# Mutating a minibinder against a rhodanese-like domain

A loop arginine stood out on the target, ringed in the starting model by glutamate and tyrosine side chains from the binder. The target was a rhodanese-like domain-containing protein from Cyanophyceae, and the binder was a 74-residue minibinder that faced it with helices 2 and 3. All structures and outcomes here were computed, and none came from an experiment.

Target sequence: MSGINEGIEAAKQPARQATPAPAKFDTVSSASDLKSRLDWGEPALTIIDVRDRDAFNEERIMGAVSMPSEELVDRAPETLEPNRDIYVYGDSDELTSQAAMQLSDAGFKKVSALRGGLPAWKAIGGTTEGRVR

Starting binder: QRRRYKLSDLIEALEEGLEEARDDPELRRELKQYYKDAKYLERKGDASEDEVESLRYAIIREFGGSERFIRRLR

The predicted pose of the binder on its target:
């Protein structure tokens, strides 16, 4: 009967209560999933904006890389590390999903479509950058 | 407000970072993605200021708490 740890013993061992489980990386992510990850200092990830360059220049998720759909398949294999997590967003969930599929077809295994794109990111207070008016 | 940094500034900082990380293969891999992207933009020859600034921010976000080379981008 020795060595048994129970939930009450977690209160005597606060490490189990002090450390939340990391967010899972799924093929679809919410803006909240990404923001939580960045706020907690887990920044080894890539955010890809597949909208056209004018949209990117006007306003974007801060730190995103502009890879419009026609550049994506040529640029991603040349620049991206294959084992980093990739979040992708476009003008719609359908276009975002298509971009995620293109990356998967090119051999990237850790790709997540960002649900709701830039509008969802802004709605939860995500930081953006771009031209200031 | 915006600060103006050139793509060459990013490349120089990343080259310094890669040298500082010469004994840290994992850190070198992380830096190399940014370096390859910066070199892609250099070869492309028409990177916008917004593309360069967004790359700069991504580098600062990932490395800004601990790495000396970041001071060149700040």

Each round mutated the parent, meaning the best binder so far, and was judged against it.

## Round 1: E30R+R43V+Y57K

Binder E30 and R43 formed salt bridges with target R84 and E78, respectively, and Y57 rested against target M62. In the variant, predicted recognition of the target was far poorer. No reliable pose emerged, so repulsion between the new R30 and target R84 was only a possible cause. The starting design remained the parent.

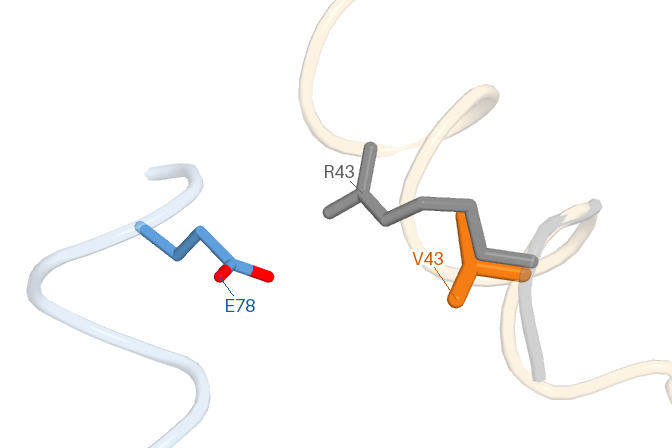
R43V on the parent's pose near target E78, with the old side chain gray, the new one orange and target residues blue. Throughout, dashed lines are the polar contacts of just the one model drawn; the text goes by what most predictions agree on, which may be fewer bonds.

## Round 2: R43K+D50W+E62I

Binder R43, D50 and E62 paired with target E78, R60 and R84, respectively. The modelled interface after these mutations was much less stable. The pose shifted, W50 lay against target N57, G130 and R131, and neither K43 nor I62 held a lasting contact. The combined loss of salt bridges may have been responsible.

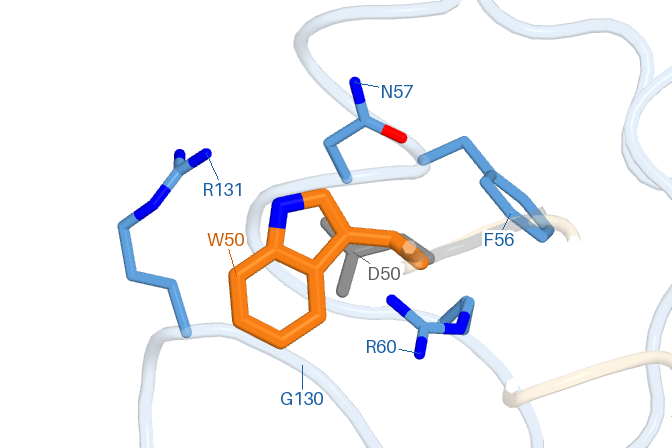
D50W among target F56, N57, R60, G130 and R131.

## Round 3: Q33D+K36Y+Y57W

Binder Q33 hydrogen-bonded to target T46 and the E81 backbone, K36 paired with target E81, and Y57 touched target M62. Grafting these mutations onto the parent greatly loosened its predicted grip. The variant could not be placed with confidence. Adding an acid and removing a lysine near target E81 plausibly spoiled the charge match.

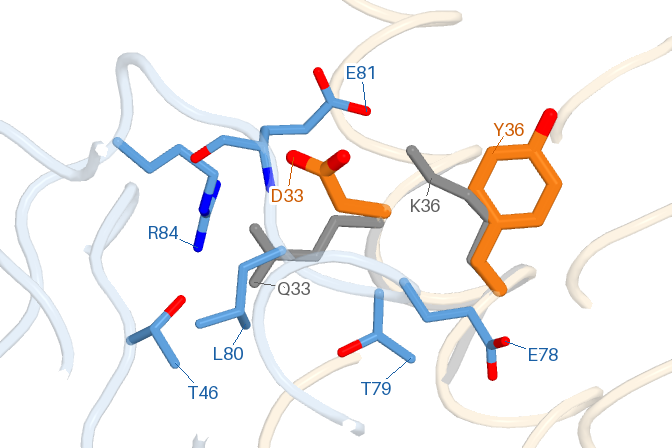
Q33D+K36Y on the parent's pose, near target T46, T79, E81 and R84.

## Round 4: L41E+R43L+D46E

Binder L41 grazed target R75, R43 paired with target E78, and loop residue D46 held target R53. This set was flagged as probably far looser than the parent in the model. E41 formed salt bridges with target R53 and R75, but the binder shifted, leaving L43 and E46 without steady partners. The new charge pairs apparently did not make up for the disruption.

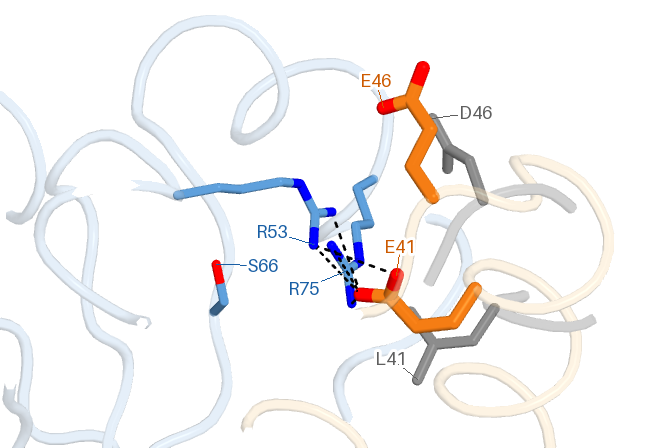
L41E+D46E with target R53, S66 and R75.

## Round 5: Q33H+A38V+Y57R

Binder Q33 contacted target T46, L80 and E81, A38 had no steady partner, and Y57 leaned on target M62. As I read the prediction, this was a gain for binding, and the variant became the parent.

H33 kept the hydrogen bond to target T46, added one to the target T79 backbone, and settled against target E81 and R84. R57 still touched target M62 and also paired with target E129, as suits a long side chain with a charged tip. V38 made no steady contact. Both H33 and R57 offered plausible explanations, but no mutation was isolated.

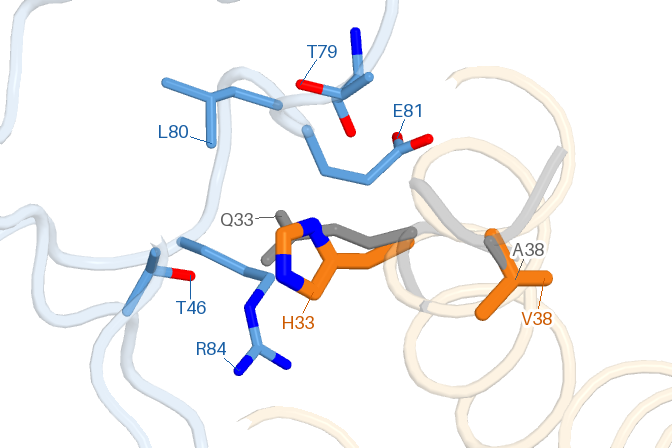
Q33H+A38V with target T46, T79, L80, E81 and R84.

## Round 6: D37I

Binder D37, in helix 2, formed a salt bridge with target R75 and touched target T79. In the D37I variant, predicted recognition was better, and the mutation was carried forward.

I37 gave up the salt bridge and nestled against target V65 and T79, while binder D46 regained its bonds to target R53. Valine and the threonine methyl group offer a nonpolar surface, which probably suited a branched hydrocarbon better than a carboxylate that is costly to shield from water.

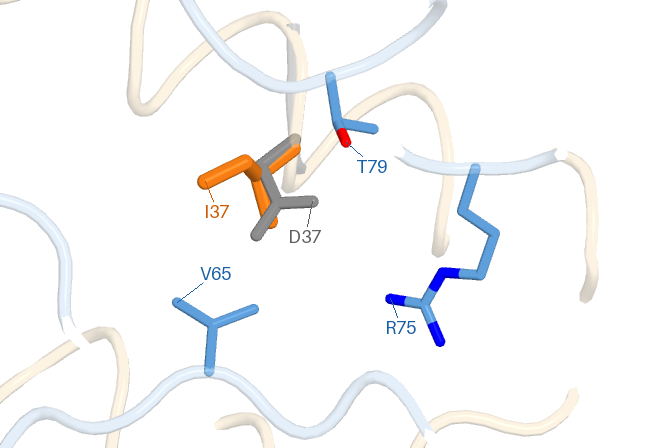
D37I beside target V65, R75 and T79.

## Round 7: D46R

Binder D46 held target R53 through a salt bridge and a backbone hydrogen bond. The modelled interface after D46R was plausibly as stable as before, and the parent was kept. R46 sat near the like-charged target R53, while binder K44 lost both its attraction to target E71 and its repulsion from target R53 and R75. These changes may have offset one another, or the loop contributed little.

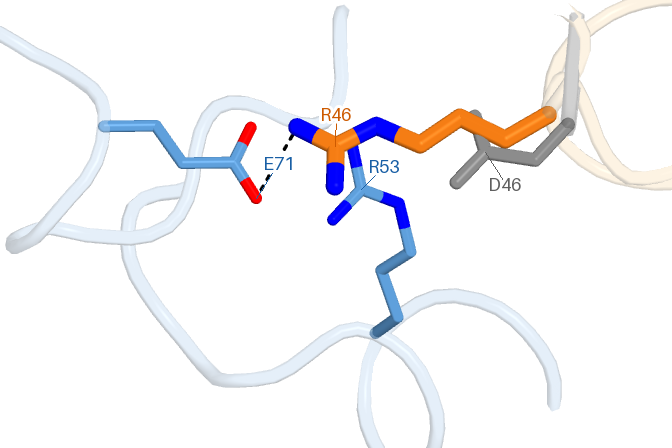
D46R near target R53 and E71.

## Round 8: Y34Q+E49K+E51D

Binder Y34 hydrogen-bonded to target R84, E49 brushed target V132, and E51 paired with target R53 while touching target F56 and S66. Adding these mutations sharply weakened the parent's computed grip. With no trustworthy pose, contacts could not explain the result, though the shorter Q34 may have failed to reach target R84.

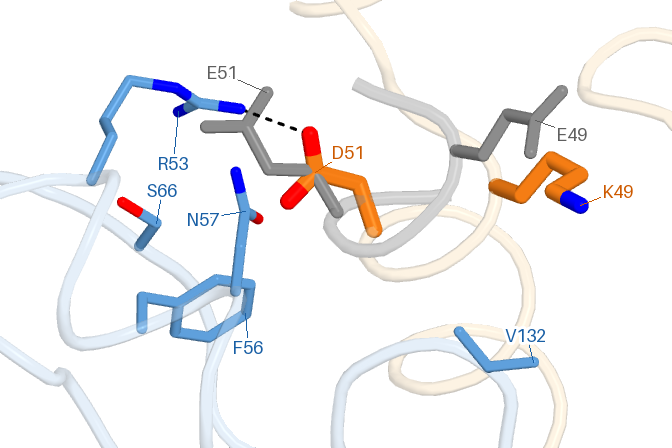
E51D+E49K with target R53, F56, S66 and V132.

## Round 9: L27M+H33E+I37D

Binder L27 had no steady partner, H33 sat against target T46, E81 and R84, and I37 covered target V65 and T79. The prediction flagged this variant as much looser. It docked differently, with E33 against target V28, S29, S30 and R115, and D37 bonded to target S32. The new acids probably fitted poorly beside target E81 and V65 at the original site.

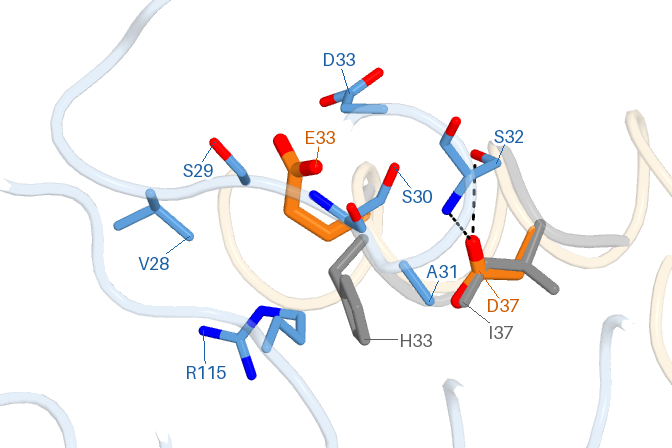
H33E+I37D, with the parent laid onto the variant's pose, near target V28, S30, S32 and R115.

## Round 10: D50M+S54E+A58L

Along binder helix 3, D50 paired with target R60, S54 hydrogen-bonded to the backbone of target G63 and A64, and A58 touched target G63. I read this as a large predicted loss for binding. No dependable pose was found. Larger side chains at binder positions 54 and 58 may have lacked room against the target loop.

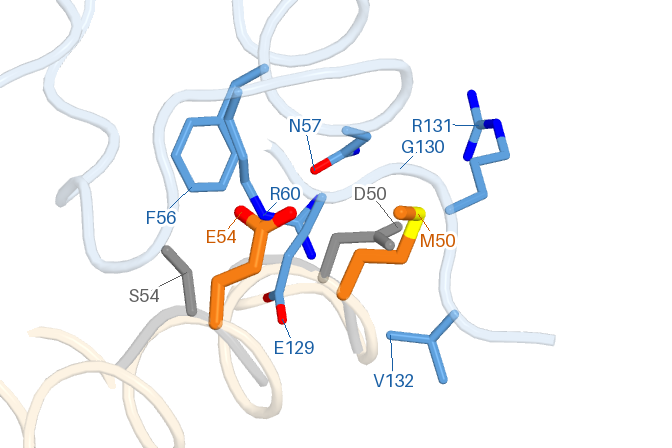
D50M+S54E on the parent's pose, near target F56, N57, R60 and E129.

## Round 11: E30H+E51D+R57K

Binder E30, E51 and R57 formed salt bridges with target R84, R53 and E129, respectively. In this variant, predicted recognition was intact but no better, so the parent stayed. H30 hydrogen-bonded to target R84, and D51 and K57 preserved their salt bridges, which probably explained the tolerance. This also suggested that E51D alone had not caused the loss in round 8.

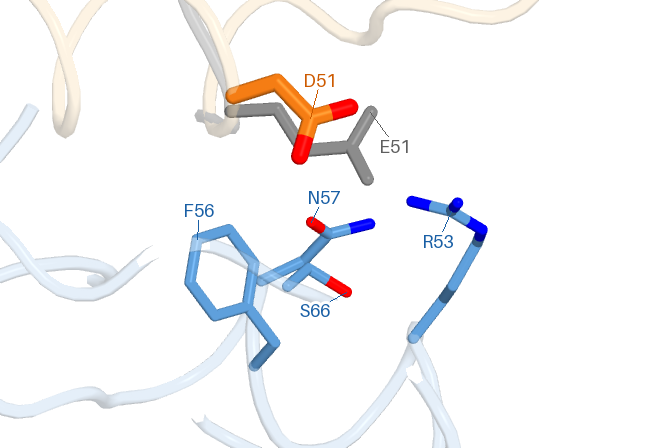
E51D with target R53, F56, N57 and S66.

## Round 12: S54F

Binder S54 lay against target F56 and R60 and bonded to the backbone of target G63 and A64. The modelled interface after S54F was plausibly less stable. F54 touched target M62 and G63 without those hydrogen bonds, and the pose shifted, separating binder I37 from target T79. A small hydroxyl seemed a better match for exposed backbone than a bulky ring.

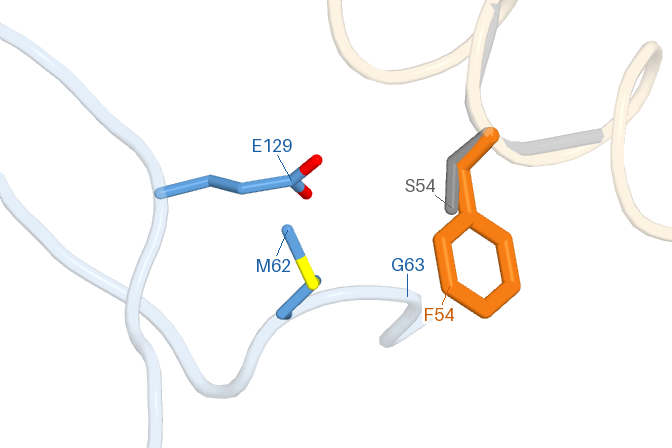
S54F, with the parent laid onto the variant's pose, near target M62, G63 and E129.

## Round 13: R4K+L41M+D46P

Binder R4 and L41 only skimmed target R133 and R75, respectively, while D46 held target R53. Grafting these mutations onto the parent left its predicted grip about unchanged, and they were not kept. K4 and M41 remained marginal, and P46 had no steady contact. As in round 7, the salt bridge from D46 appeared dispensable.

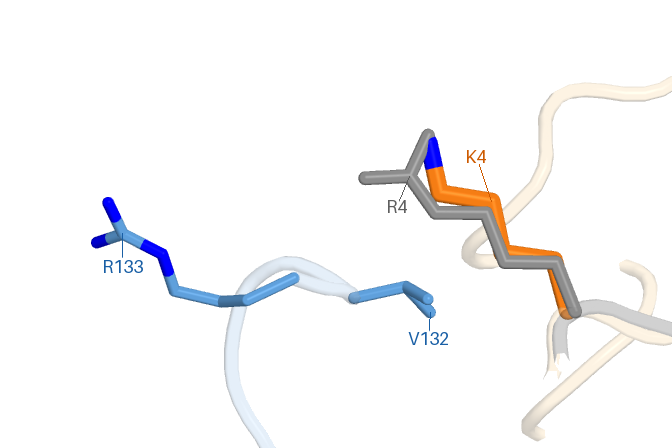
R4K near target V132 and R133.

## Round 14: Y40D+D46Q+E51H

Binder Y40 lay across target R75 and T79, and D46 and E51 both paired with target R53. This combination was flagged as probably far looser in the model. The binder shifted, D40 and Q46 lost steady contact, and H51 bonded to the backbone of target D39. Since position 46 had tolerated change, Y40D and E51H were the likelier causes.

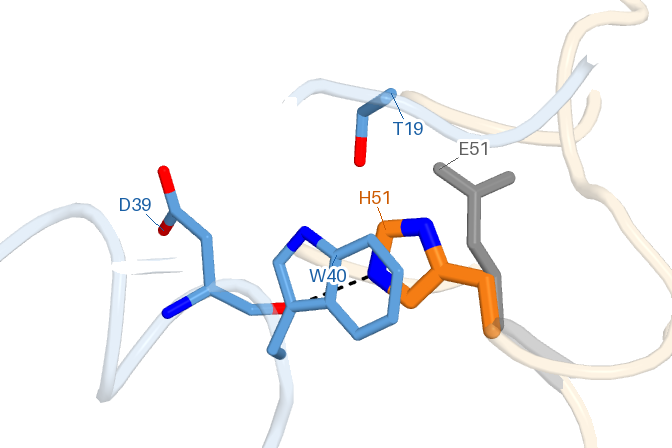
E51H, with the parent laid onto the variant's pose, near target T19, D39 and W40.

## Round 15: K36L

Binder K36 rested on target T79 and formed a salt bridge with target E81. By my reading, K36L was a large loss for predicted binding. Leucine still touched target T79 but could not replace the charge pair. The pose shifted, breaking the hydrogen bonds from binder H33 to target T46 and from binder Y34 to target R84. The lysine's charge probably helped hold helix 2 in register.

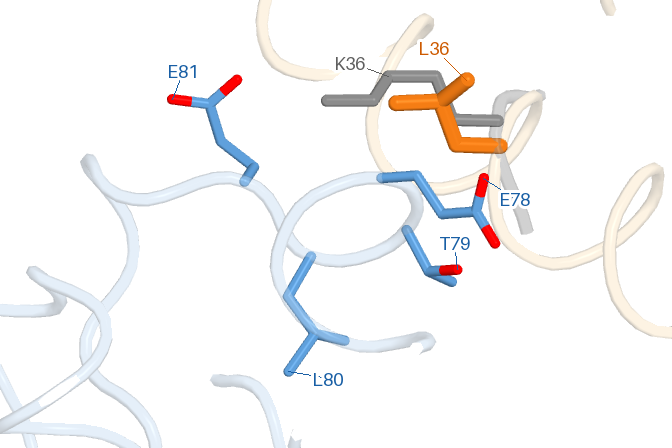
K36L beside target E78, T79, L80 and E81.

## Round 16: I37K+D50E+E62Y

Binder I37 covered target V65 and T79, while D50 and E62 paired with target R60 and R84, respectively. Computed recognition was far poorer in this variant, and no convincing pose emerged. A charge on the nonpolar patch or the removal of an acid beside target R84 could have contributed.

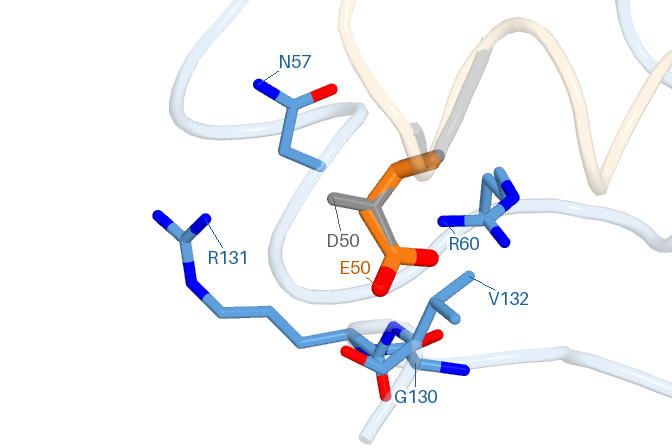
D50E on the parent's pose, near target N57, R60, R131 and V132.

## Round 17: D50F

Binder D50 paired with target R60 and also contacted target N57, R131 and V132. The predicted interface after D50F was about as stable as before, and the parent stayed. F50 lost the salt bridge but lay against target N57 and R131, so ring packing may have compensated. Bulk at this position alone therefore seemed an unlikely explanation for rounds 2 and 10.

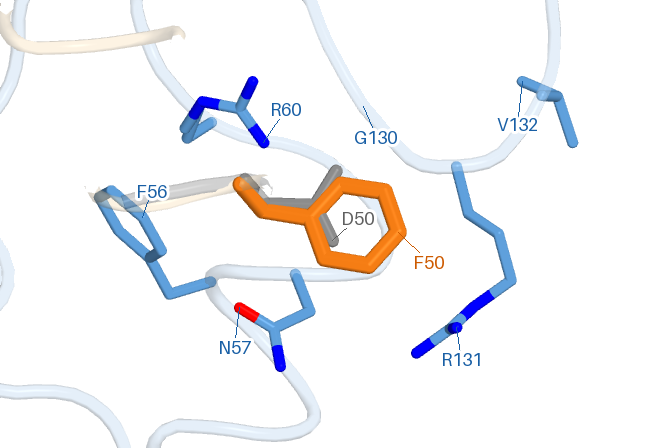
D50F among target N57, R60, R131 and V132.

## Round 18: E51Y

Binder E51 formed a salt bridge with target R53 and touched target F56 and S66. Placing E51Y on the parent greatly loosened its modelled grip. Y51 still met target F56 and bonded to the target S66 backbone, but the salt bridge was gone and the pose shifted, disturbing helix 2 contacts. Given the tolerance for aspartate in round 11, this position probably needed a compact acid.

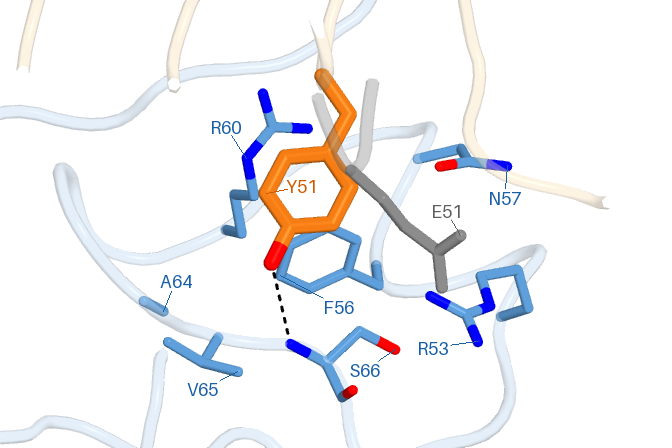
E51Y with target R53, F56, V65 and S66.

## Round 19: K36T+E51D+L55F

Binder K36 and E51 paired with target E81 and R53, respectively, and L55 scarcely reached target V65. I took the result as a heavy loss for predicted binding. No reliable pose was available. Removing the lysine was a plausible cause, in line with round 15, although crowding by F55 could not be excluded.

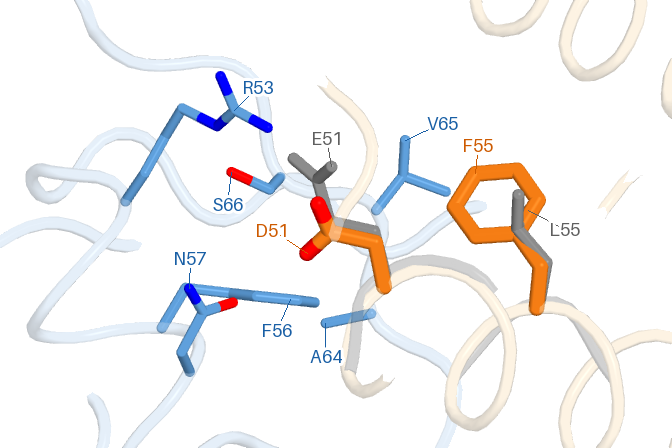
E51D+L55F on the parent's pose, near target R53, F56, V65 and S66.

## The final design and what the target wanted

The best design was the round 6 variant, carrying Q33H+D37I+A38V+Y57R. It was predicted to bind far better than the start, with a confidently modelled interface.

Final binder: QRRRYKLSDLIEALEEGLEEARDDPELRRELKHYYKIVKYLERKGDASEDEVESLRRAIIREFGGSERFIRRLR

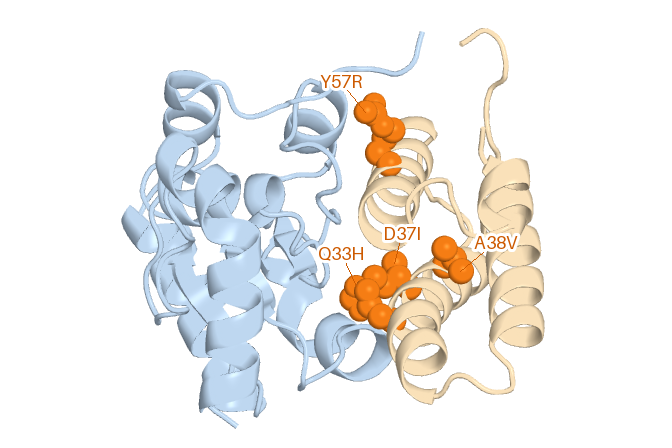
The final complex, with the target pale blue, the binder pale orange and side chains that differ from the start as orange spheres.

On binder helix 2, the predictions favored a hydrophobic side chain at 37 against target V65 and T79, next to a lysine at 36 for target E81. On helix 3, they favored an acid at 51 for target R53 and a small hydrogen-bonding residue at 54 for the backbone of target G63 and A64. Single mutations supported each of these preferences.

Combined mutations gave weaker support for binder histidine at 33 by target T46, a long positive side chain at 57 by target M62 and E129, and tyrosine at 40 over target R75 and T79. They were also consistent with keeping binder R43 for target E78, and polar partners for target R84 at binder positions 30, 34 and 62. Binder positions 46 and 50 were more forgiving.

The predictions argued against charge at binder position 37, acid at 33, loss of the lysine at 36, and aromatic rings at 51 or 54. Every variant that moved the binder from its pose fared worse, even when it made new contacts.